Minibinder variants against Mini-ribonuclease 3

A phenylalanine sits among leucines on the helical face of Mini-ribonuclease 3 from Synechococcales, and both helices of a 63-residue minibinder meet over its ring.

Target sequence: MAGLAPSPPATALGPLQLAWLGDAVWELHQRLRRCRLPAKSQQLHQQVVEEVKAAAQARALERLEGVLTEEERDLVRRGRNRSGRGPRNGDPGAYGQATGFEALLGWLFLHDPPRLAELLDHLKENDP

Starting binder sequence: PTQEERLLMELKKVHEKLKGRIYGLGVYDFENFGPFNKKDFNEFVSDATKNADDLFAVLMKDV

Folding the sequences together gives this model.
């Protein structure tokens, strides 16, 4: 049968939709990894707030550059290319990179959770 | 509430946010990309929500 069955719904999602999902995945990771740290809750909350900002996500993406596959780099590029200019006086390059990073996380969450865990562990191992 | 209870509450809020976004993407995708396909919508929401619940359960075991 050459008839086209629908692709799995997850493969029909574009980079911005994946990034919206990845945003939630990233925040969940950042909050969970910190609930085991022996720091005050106010400090942990502030650290989460900083890690979910575009600048921190862009830096996290930079730390992954050496371990991403070509397919993953392409997805990041597509997310970056679909991002807006970023608002205000923020870092415009960071906004695009953060969108690409979140799109990668969203895609891996849906399609390759073991790979998602590998990348998150890589970032955790190299966290200052 | 204890510090642990507060942190758990925030984790649960984010877990619910993730599931809400899964549902919203399902609605968006089926409204914008093709003829109606209620089966594909239901499969997407069910499968991705299970992934979110499994991820939450795995991460909670480390707490």
């Amino acid at each position: 049968m050459a008839g086209l069955a629908p692709s799995p719904p997850a493969t029909a999602l574009g980079p911005l939709q994946l990034a919206w999902l990845g945003d939630a995945v990233w925040e969940l990771h950042q909050r969970l990894r910190r609930c085991r740290l022996p720091a005050k809750s106010q400090q942990l909350h502030q650290q989460v707030v900083e890690e979910v900002k575009a600048a921190a996500q862009a830096r996290a993406l930079e730390r992954l550059e050496g371990v991403l596959t070509e397919e993953e780099r392409d997805l990041v590029r597509r997310g970056r290319n679909r991002s807006g200019r970023g608002p205000r006086n923020g870092d415009p390059g960071a906004y695009g990179q953060a969108t690409g990073f979140e799109a990668l996380l969203g895609w891996l969450f849906l399609h390759d959770p073991p790979r998602l865990a590998e990348l998150l562990d890589h970032l955790k191992e190299n966290d200052p | 509430p204890t510090q642990e209870e507060r942190l758990l509450m925030e984790l649960k809020k984010v877990h619910e946010k993730l599931k809400g976004r899964i549902y919203g993407l399902g609605v968006y995708d089926f409204e914008n990309f093709g003829p109606f396909n209620k089966k594909d919508f239901n499969e997407f929401v069910s499968d991705a929500t299970k992934n979110a619940d499994d991820l939450f359960a795995v991460l909670m075991k480390d707490v």

Every structure and every change in binding here is a computed prediction, not a measurement. All mutations are in the binder, and each step is compared with the parent sequence, the best design up to that point.

Step 1 combines p.Leu7Ile and p.Asp40Leu. Leu7, in helix 1, rests against target Cys35 and Leu44, while Asp40, in helix 2, grazes target Pro6. Once this variant is considered, binding is expected to decrease relative to the parent sequence. The binder cannot be placed reliably, so contacts offer no explanation. Isoleucine branches near the backbone and may fit the helix less well, but either mutation could be responsible. Neither is kept.

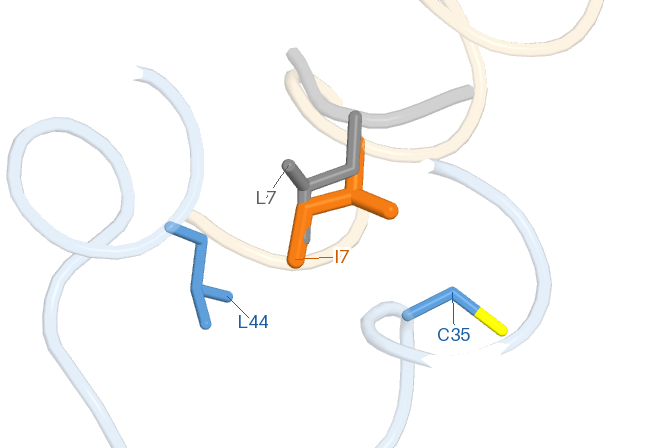
The p.Leu7Ile site beside target Cys35 and Leu44, with the old side chain gray, the new one orange and target residues blue. Throughout, dashed lines are the polar contacts of just the one model drawn; the text goes by what most predictions agree on, which may be fewer bonds.

Step 2 is p.Asn37Asp, at a loop residue that only brushes target Pro6. Introduced into the binder, it gives a predicted affinity that is conserved. Asp37 has no lasting partner, and elsewhere binder Arg6 and Glu10 lose contacts with target Ser41 and Arg31, respectively. The position seems peripheral, and the parent sequence stands.

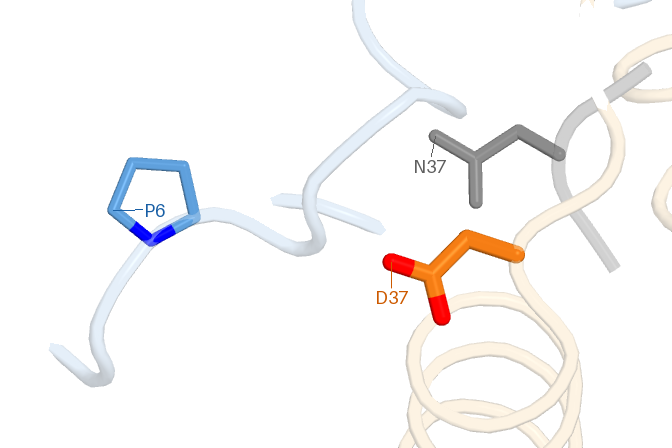
The p.Asn37Asp site with target Pro6.

Step 3 pairs p.Phe30Trp with p.Ala48Val. Phe30, in helix 1, has no consistent contact, and Ala48, in helix 2, lightly touches target Phe109 and Leu110. With both introduced, the modelled affinity falls. No dependable binding arrangement emerges. Both side chains grow, so crowding is plausible, though there are no contacts to confirm it. Both are dropped.

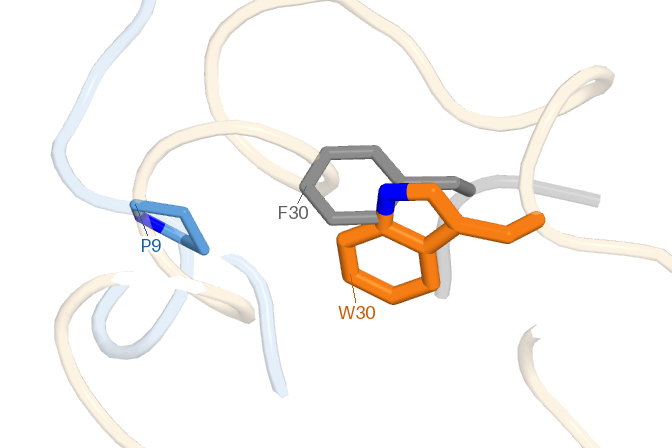
The p.Phe30Trp site near target Pro9, with the variant laid onto the parent's pose.

Step 4 brings p.Asp29Leu and p.Asp62Tyr. Asp29, in helix 1, skims target Ala12 and Leu13, while Asp62, in helix 2, has no regular partner. The pair seems to help predicted binding greatly. Leu29 settles against target Ala12 and Leu13, Tyr62 lies against target Arg36, and binder Phe36 reaches target Pro9. Replacing a carboxylate beside nonpolar side chains with leucine is a likely benefit, although this step does not separate the mutations. Both enter the parent sequence.

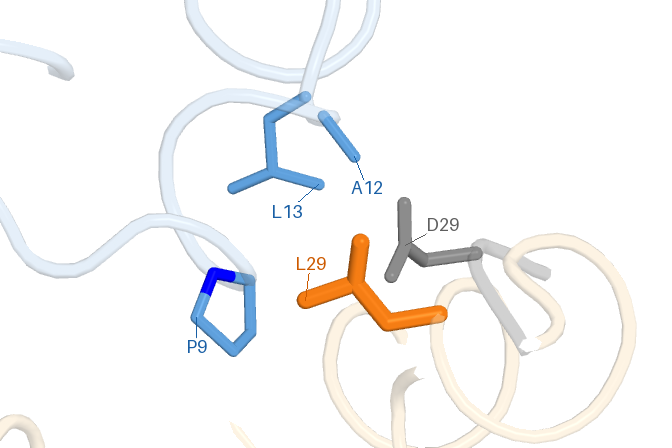
The p.Asp29Leu site with target Pro9, Ala12 and Leu13.

Step 5 makes p.Asp47Lys and p.Val58His in helix 2, where neither old residue steadily meets the target. For this variant, binding is expected to increase relative to the parent sequence. Lys47 stays unengaged, but His58 lies against target Ala117 and hydrogen-bonds to target Asp121. Binder Asn51, Leu55 and Phe56 also gain contact with target Pro113, Leu116 and Leu32, respectively. A hydrogen-bonding side chain at position 58 may help seat the helix, though Lys47 could contribute indirectly. Both are carried forward.

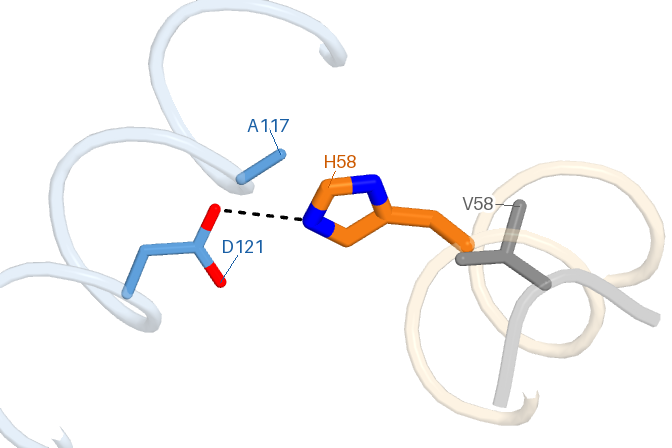
The p.Val58His site with target Ala117 and Asp121.

Step 6 tries p.Leu29Met and p.His58Arg. Leu29 covers target Ala12 and Leu13, and His58 engages target Ala117 and Asp121. Together the mutations give a computed affinity that is essentially conserved. Met29 covers the same residues, while Arg58 trades the histidine's contacts for a salt bridge to target Asp121. Each replacement apparently fills its predecessor's role, one as a nonpolar surface and the other as a partner for the acid. The parent sequence is unchanged.

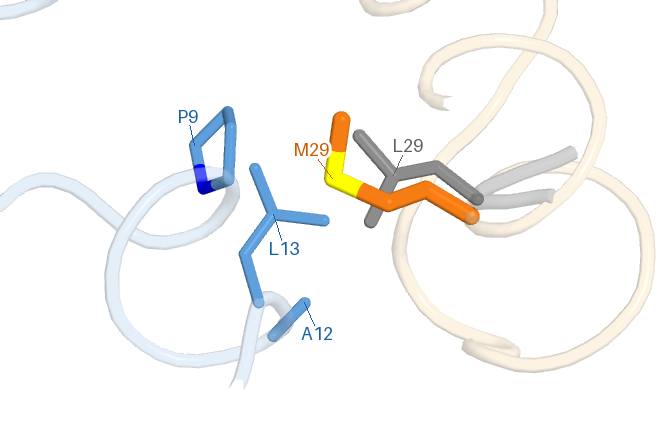
The p.Leu29Met site with target Pro9, Ala12 and Leu13.

Step 7 combines p.Glu10Asp and p.Tyr62Asp. Glu10, in helix 1, leans on target Arg31, and Tyr62 now only grazes target Asp121 and Lys124. With these introduced, predicted affinity holds steady. Asp10 adds a salt bridge to target Arg31. Asp62 forms one with target Lys124 but also approaches the negative charge of target Asp121, so attraction and repulsion may offset each other. That tyrosine can go here hints that Leu29 mattered more in step 4. Neither mutation is retained.

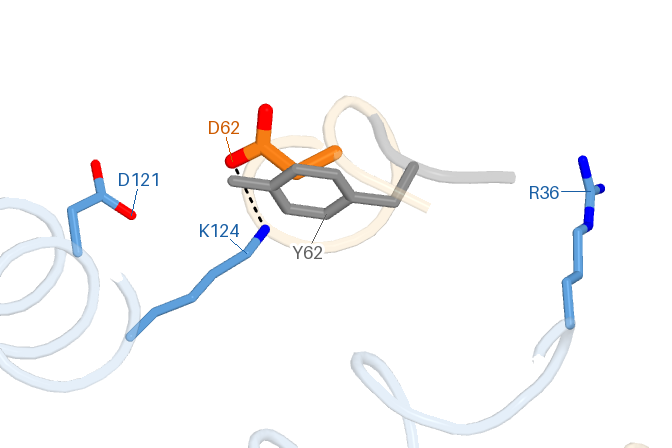
The p.Tyr62Asp site with target Arg36, Asp121 and Lys124.

Step 8 places p.Ile22Phe and p.Tyr28Leu in helix 1. Ile22 contacts target Phe109, and Tyr28 lies across target Leu13 and Gln17. This pair seems to hurt predicted binding severely. Phe22 still meets target Phe109, while Leu28 keeps target Gln17 but loses Leu13. These modest changes do not readily explain so large a drop. A rigid ring may fit poorly at position 22, or the tyrosine's broad surface may be missed. Both are discarded.

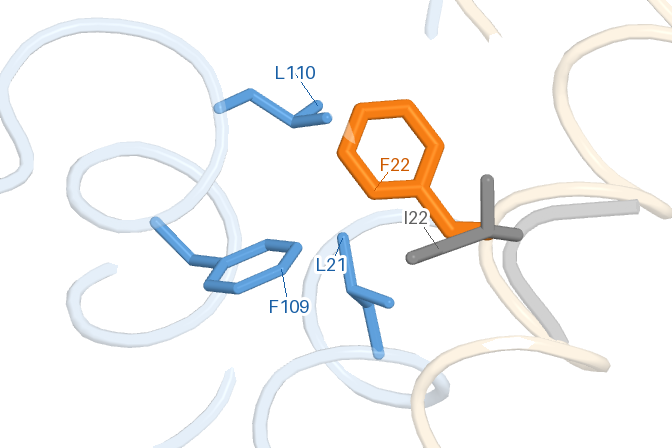
The p.Ile22Phe site with target Leu21, Phe109 and Leu110.

Step 9 is p.Leu11Ala alone. Leu11, in helix 1, presses against target Arg31, Leu32 and Cys35. Once this variant is considered, binding is expected to increase over the parent sequence. Ala11 retains target Arg31 and Leu32, binder Leu8 now meets target Cys35, and binder Glu4 forms a salt bridge with target Arg36. The smaller side chain probably lets the start of the helix settle so that its neighbours can engage. Ala11 joins the parent sequence.

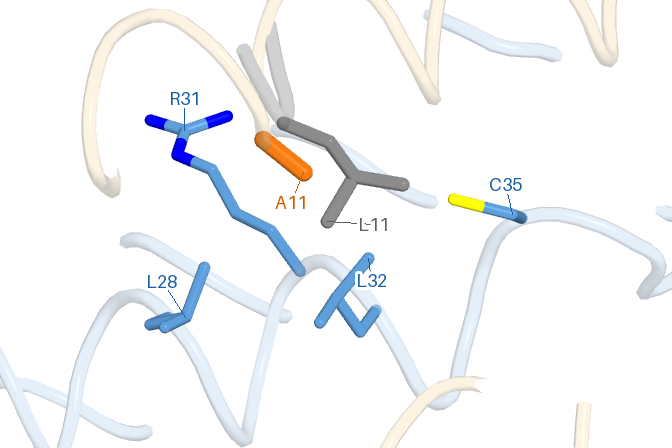
The p.Leu11Ala site with target Leu28, Arg31, Leu32 and Cys35.

Step 10 pairs p.Leu7Asp with p.Pro35Asp. Leu7 sits against target Cys35, while binder Pro35, in the loop, makes no stable contact. Introduced into the binder, they give a predicted affinity that is compromised. Asp7 only skirts target Arg31, Arg34, Cys35 and Gln42, and Asp35 stays free. Some contacts appear elsewhere, but binder Gln3 loses its hydrogen bonds to the backbone of target Ala39 and Ser41. Leucine's shape and nonpolar character may secure this end of helix 1, which would also fit step 1, though neither step isolates it. Neither mutation is kept.

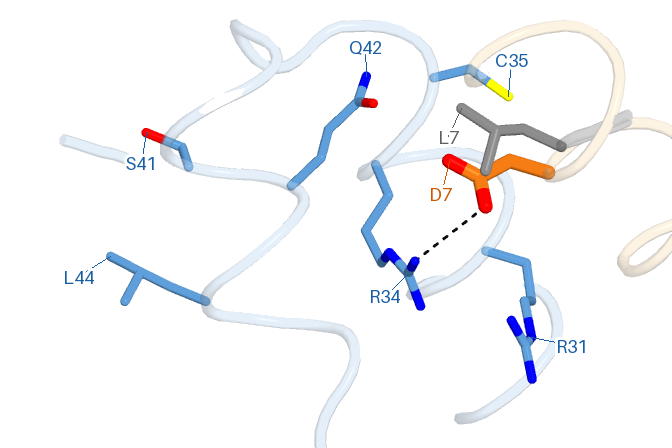
The p.Leu7Asp site with target Arg31, Arg34, Cys35, Ser41, Gln42 and Leu44.

Step 11 makes p.Phe33Ile and p.Lys47Leu. Phe33, in the loop, spans target Pro8, Pro9 and Ala12, and Lys47 just reaches target Leu110. With both introduced, modelled affinity stays about the same. Ile33 keeps only target Ala12, while Leu47 finds target Leu4. Nonpolar contact lost at one site may be recovered at the other, or neither may matter much. The parent sequence stands.

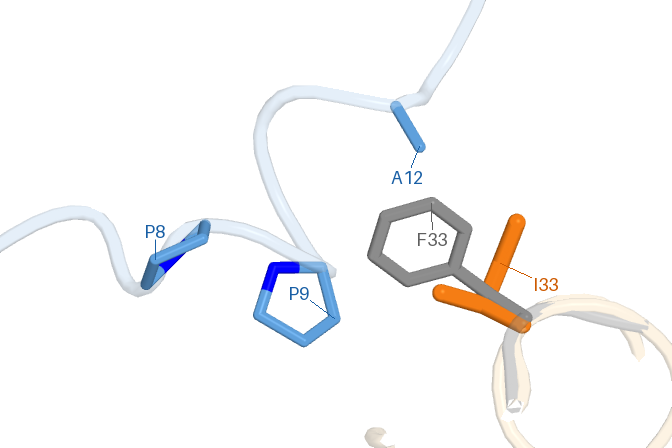
The p.Phe33Ile site with target Pro8, Pro9 and Ala12.

Step 12 is p.Arg6Ser, at a helix 1 residue now in only glancing contact with target Ser41. It seems not to matter for predicted binding. Ser6 has no persistent partner, which suggests that the arginine's reach and charge add little here. The mutation is not carried forward.

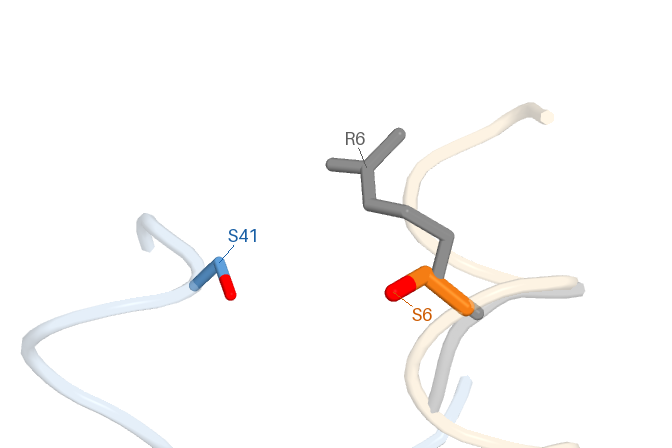
The p.Arg6Ser site with target Ser41.

Step 13 combines p.Arg21His and p.Val63Asp. Arg21, in helix 1, lies along target Trp20, hydrogen-bonds to its backbone and forms a salt bridge with target Asp23. The terminal Val63 touches target Arg36 and hydrogen-bonds to it through its own backbone. Binding of this variant is expected to stay level with the parent sequence. His21 still touches and hydrogen-bonds to target Trp20 but lacks the salt bridge, and Asp63 largely releases target Arg36. New hydrogen bonds, from the binder's Met60 backbone to target Arg36 and from binder Tyr62 to target His29, may compensate. Neither mutation is adopted.

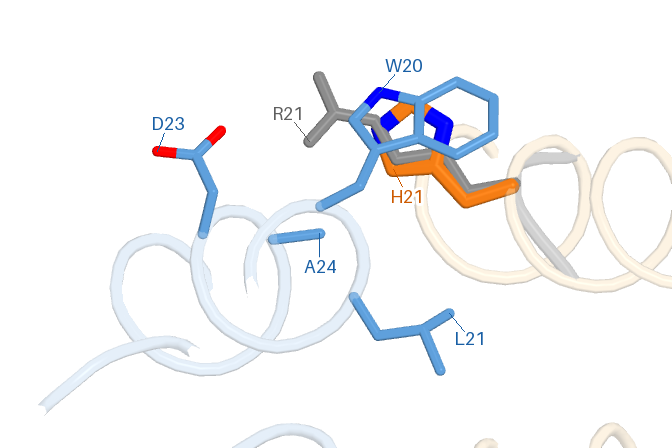
The p.Arg21His site with target Trp20, Leu21, Asp23 and Ala24.

Step 14 tries p.Asn51Ala and p.Tyr62Lys in helix 2. Asn51 touches target Phe109 and Pro113 and hydrogen-bonds to the Phe109 backbone, while the backbone of Tyr62 hydrogen-bonds to target Lys124. The pair gives a computed affinity that is conserved. Ala51 keeps only nonpolar contact with target Phe109. Lys62 retains the backbone bond and adds a salt bridge to target Asp121. Either the asparagine's hydrogen bond is dispensable or the new charge pair may make up for it. The parent sequence remains.

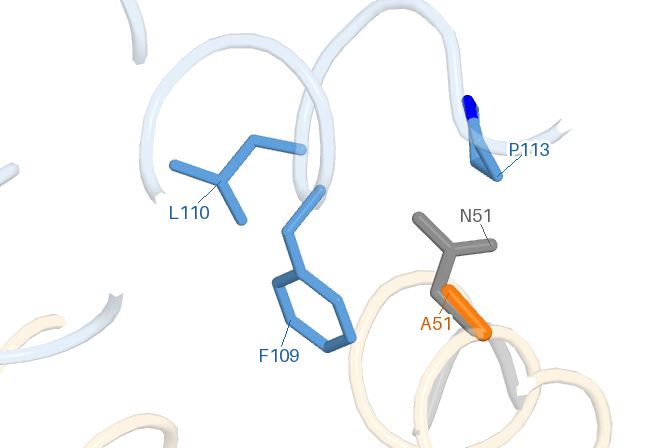
The p.Asn51Ala site with target Phe109, Leu110 and Pro113.

Step 15 brings p.Glu10Leu and p.Ala52Trp. Glu10 now only brushes target Arg31, and Ala52, in helix 2, sits against target Phe109. With these introduced, predicted affinity falls sharply. The binder has no reliable placement, so no new contacts can be read. Tryptophan plausibly overfills the space beside target Phe109, but losing the acid near target Arg31 may also count. Both are dropped.

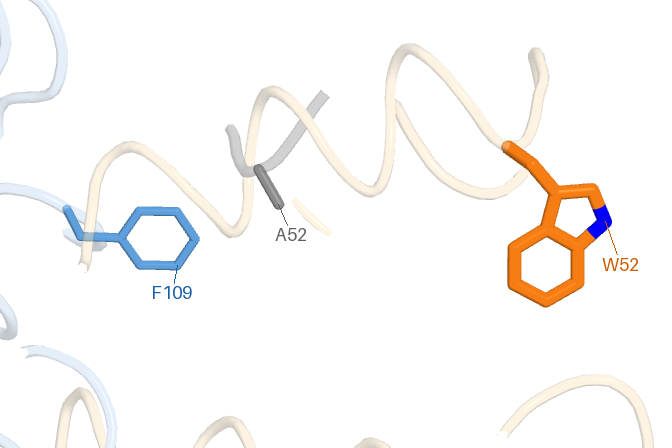
The p.Ala52Trp site with target Phe109, the variant laid onto the parent's pose.

Step 16 is p.Ala52Leu, replacing the same methyl group next to target Phe109. It seems to make little difference to predicted binding. Leu52 keeps that contact, while binder Leu55 shifts from target Val25 to Phe109, and binder His15 and Leu59 lose target Leu28. The site apparently accommodates a medium-sized side chain through small rearrangements, with no net gain. Alanine stays.

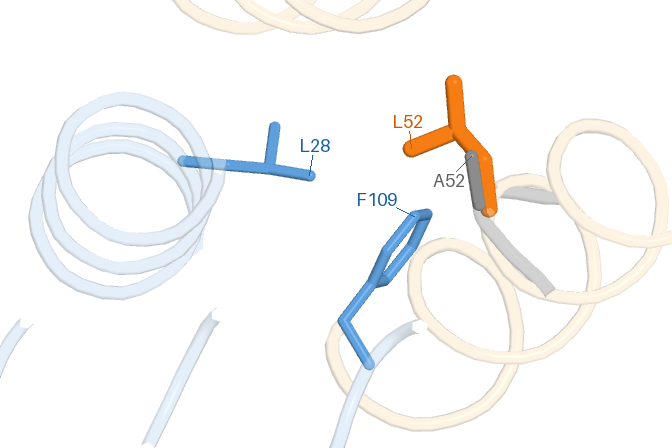
The p.Ala52Leu site with target Leu28 and Phe109.

The best design overall is the parent sequence set in step 9, carrying p.Leu11Ala, p.Asp29Leu, p.Asp47Lys, p.Val58His and p.Asp62Tyr. It is predicted to bind far better than the start.

Final binder sequence: PTQEERLLMEAKKVHEKLKGRIYGLGVYLFENFGPFNKKDFNEFVSKATKNADDLFAHLMKYV

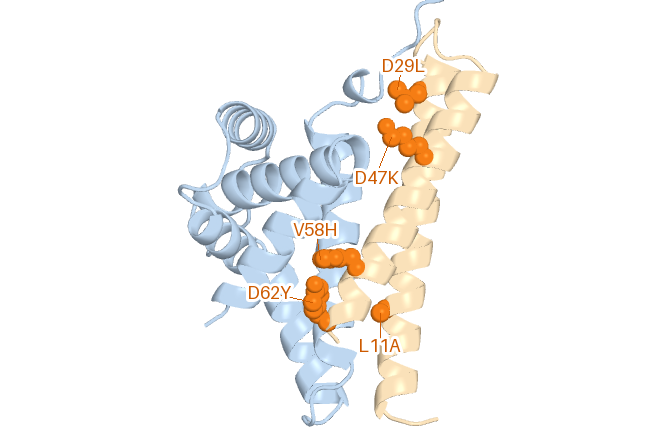
The whole final complex, with the target pale blue, the binder pale orange and side chains that differ from the start as orange spheres.

The predictions favor a two-helix binder with a nonpolar centre. Binder Leu18, Ile22 and Ala52 surround target Phe109, binder Leu25 covers target Leu13, Trp20 and Leu21, and binder Leu55, Phe56 and Leu59 line the strip formed by target Val25, Leu28 and Leu32. Of these, only positions 22 and 52 are varied, so the others rest on modelled contacts alone. Favored side chains are alanine at 11, the one gain traced to a single mutation; leucine or methionine at 29, facing target Ala12 and Leu13; histidine or arginine at 58, partnering target Asp121; and alanine or leucine at 52. Binder positions 6, 21, 33, 37, 47, 51, 62 and 63 appear more tolerant, though paired mutations may hide trade-offs.

The predictions also favor keeping binder Leu7, Ile22 and Tyr28, and avoiding tryptophan at 52 or added bulk at 30 and 48 together. Each of those cautions comes from a double mutation, so the evidence is firmer for the combinations than for any one residue.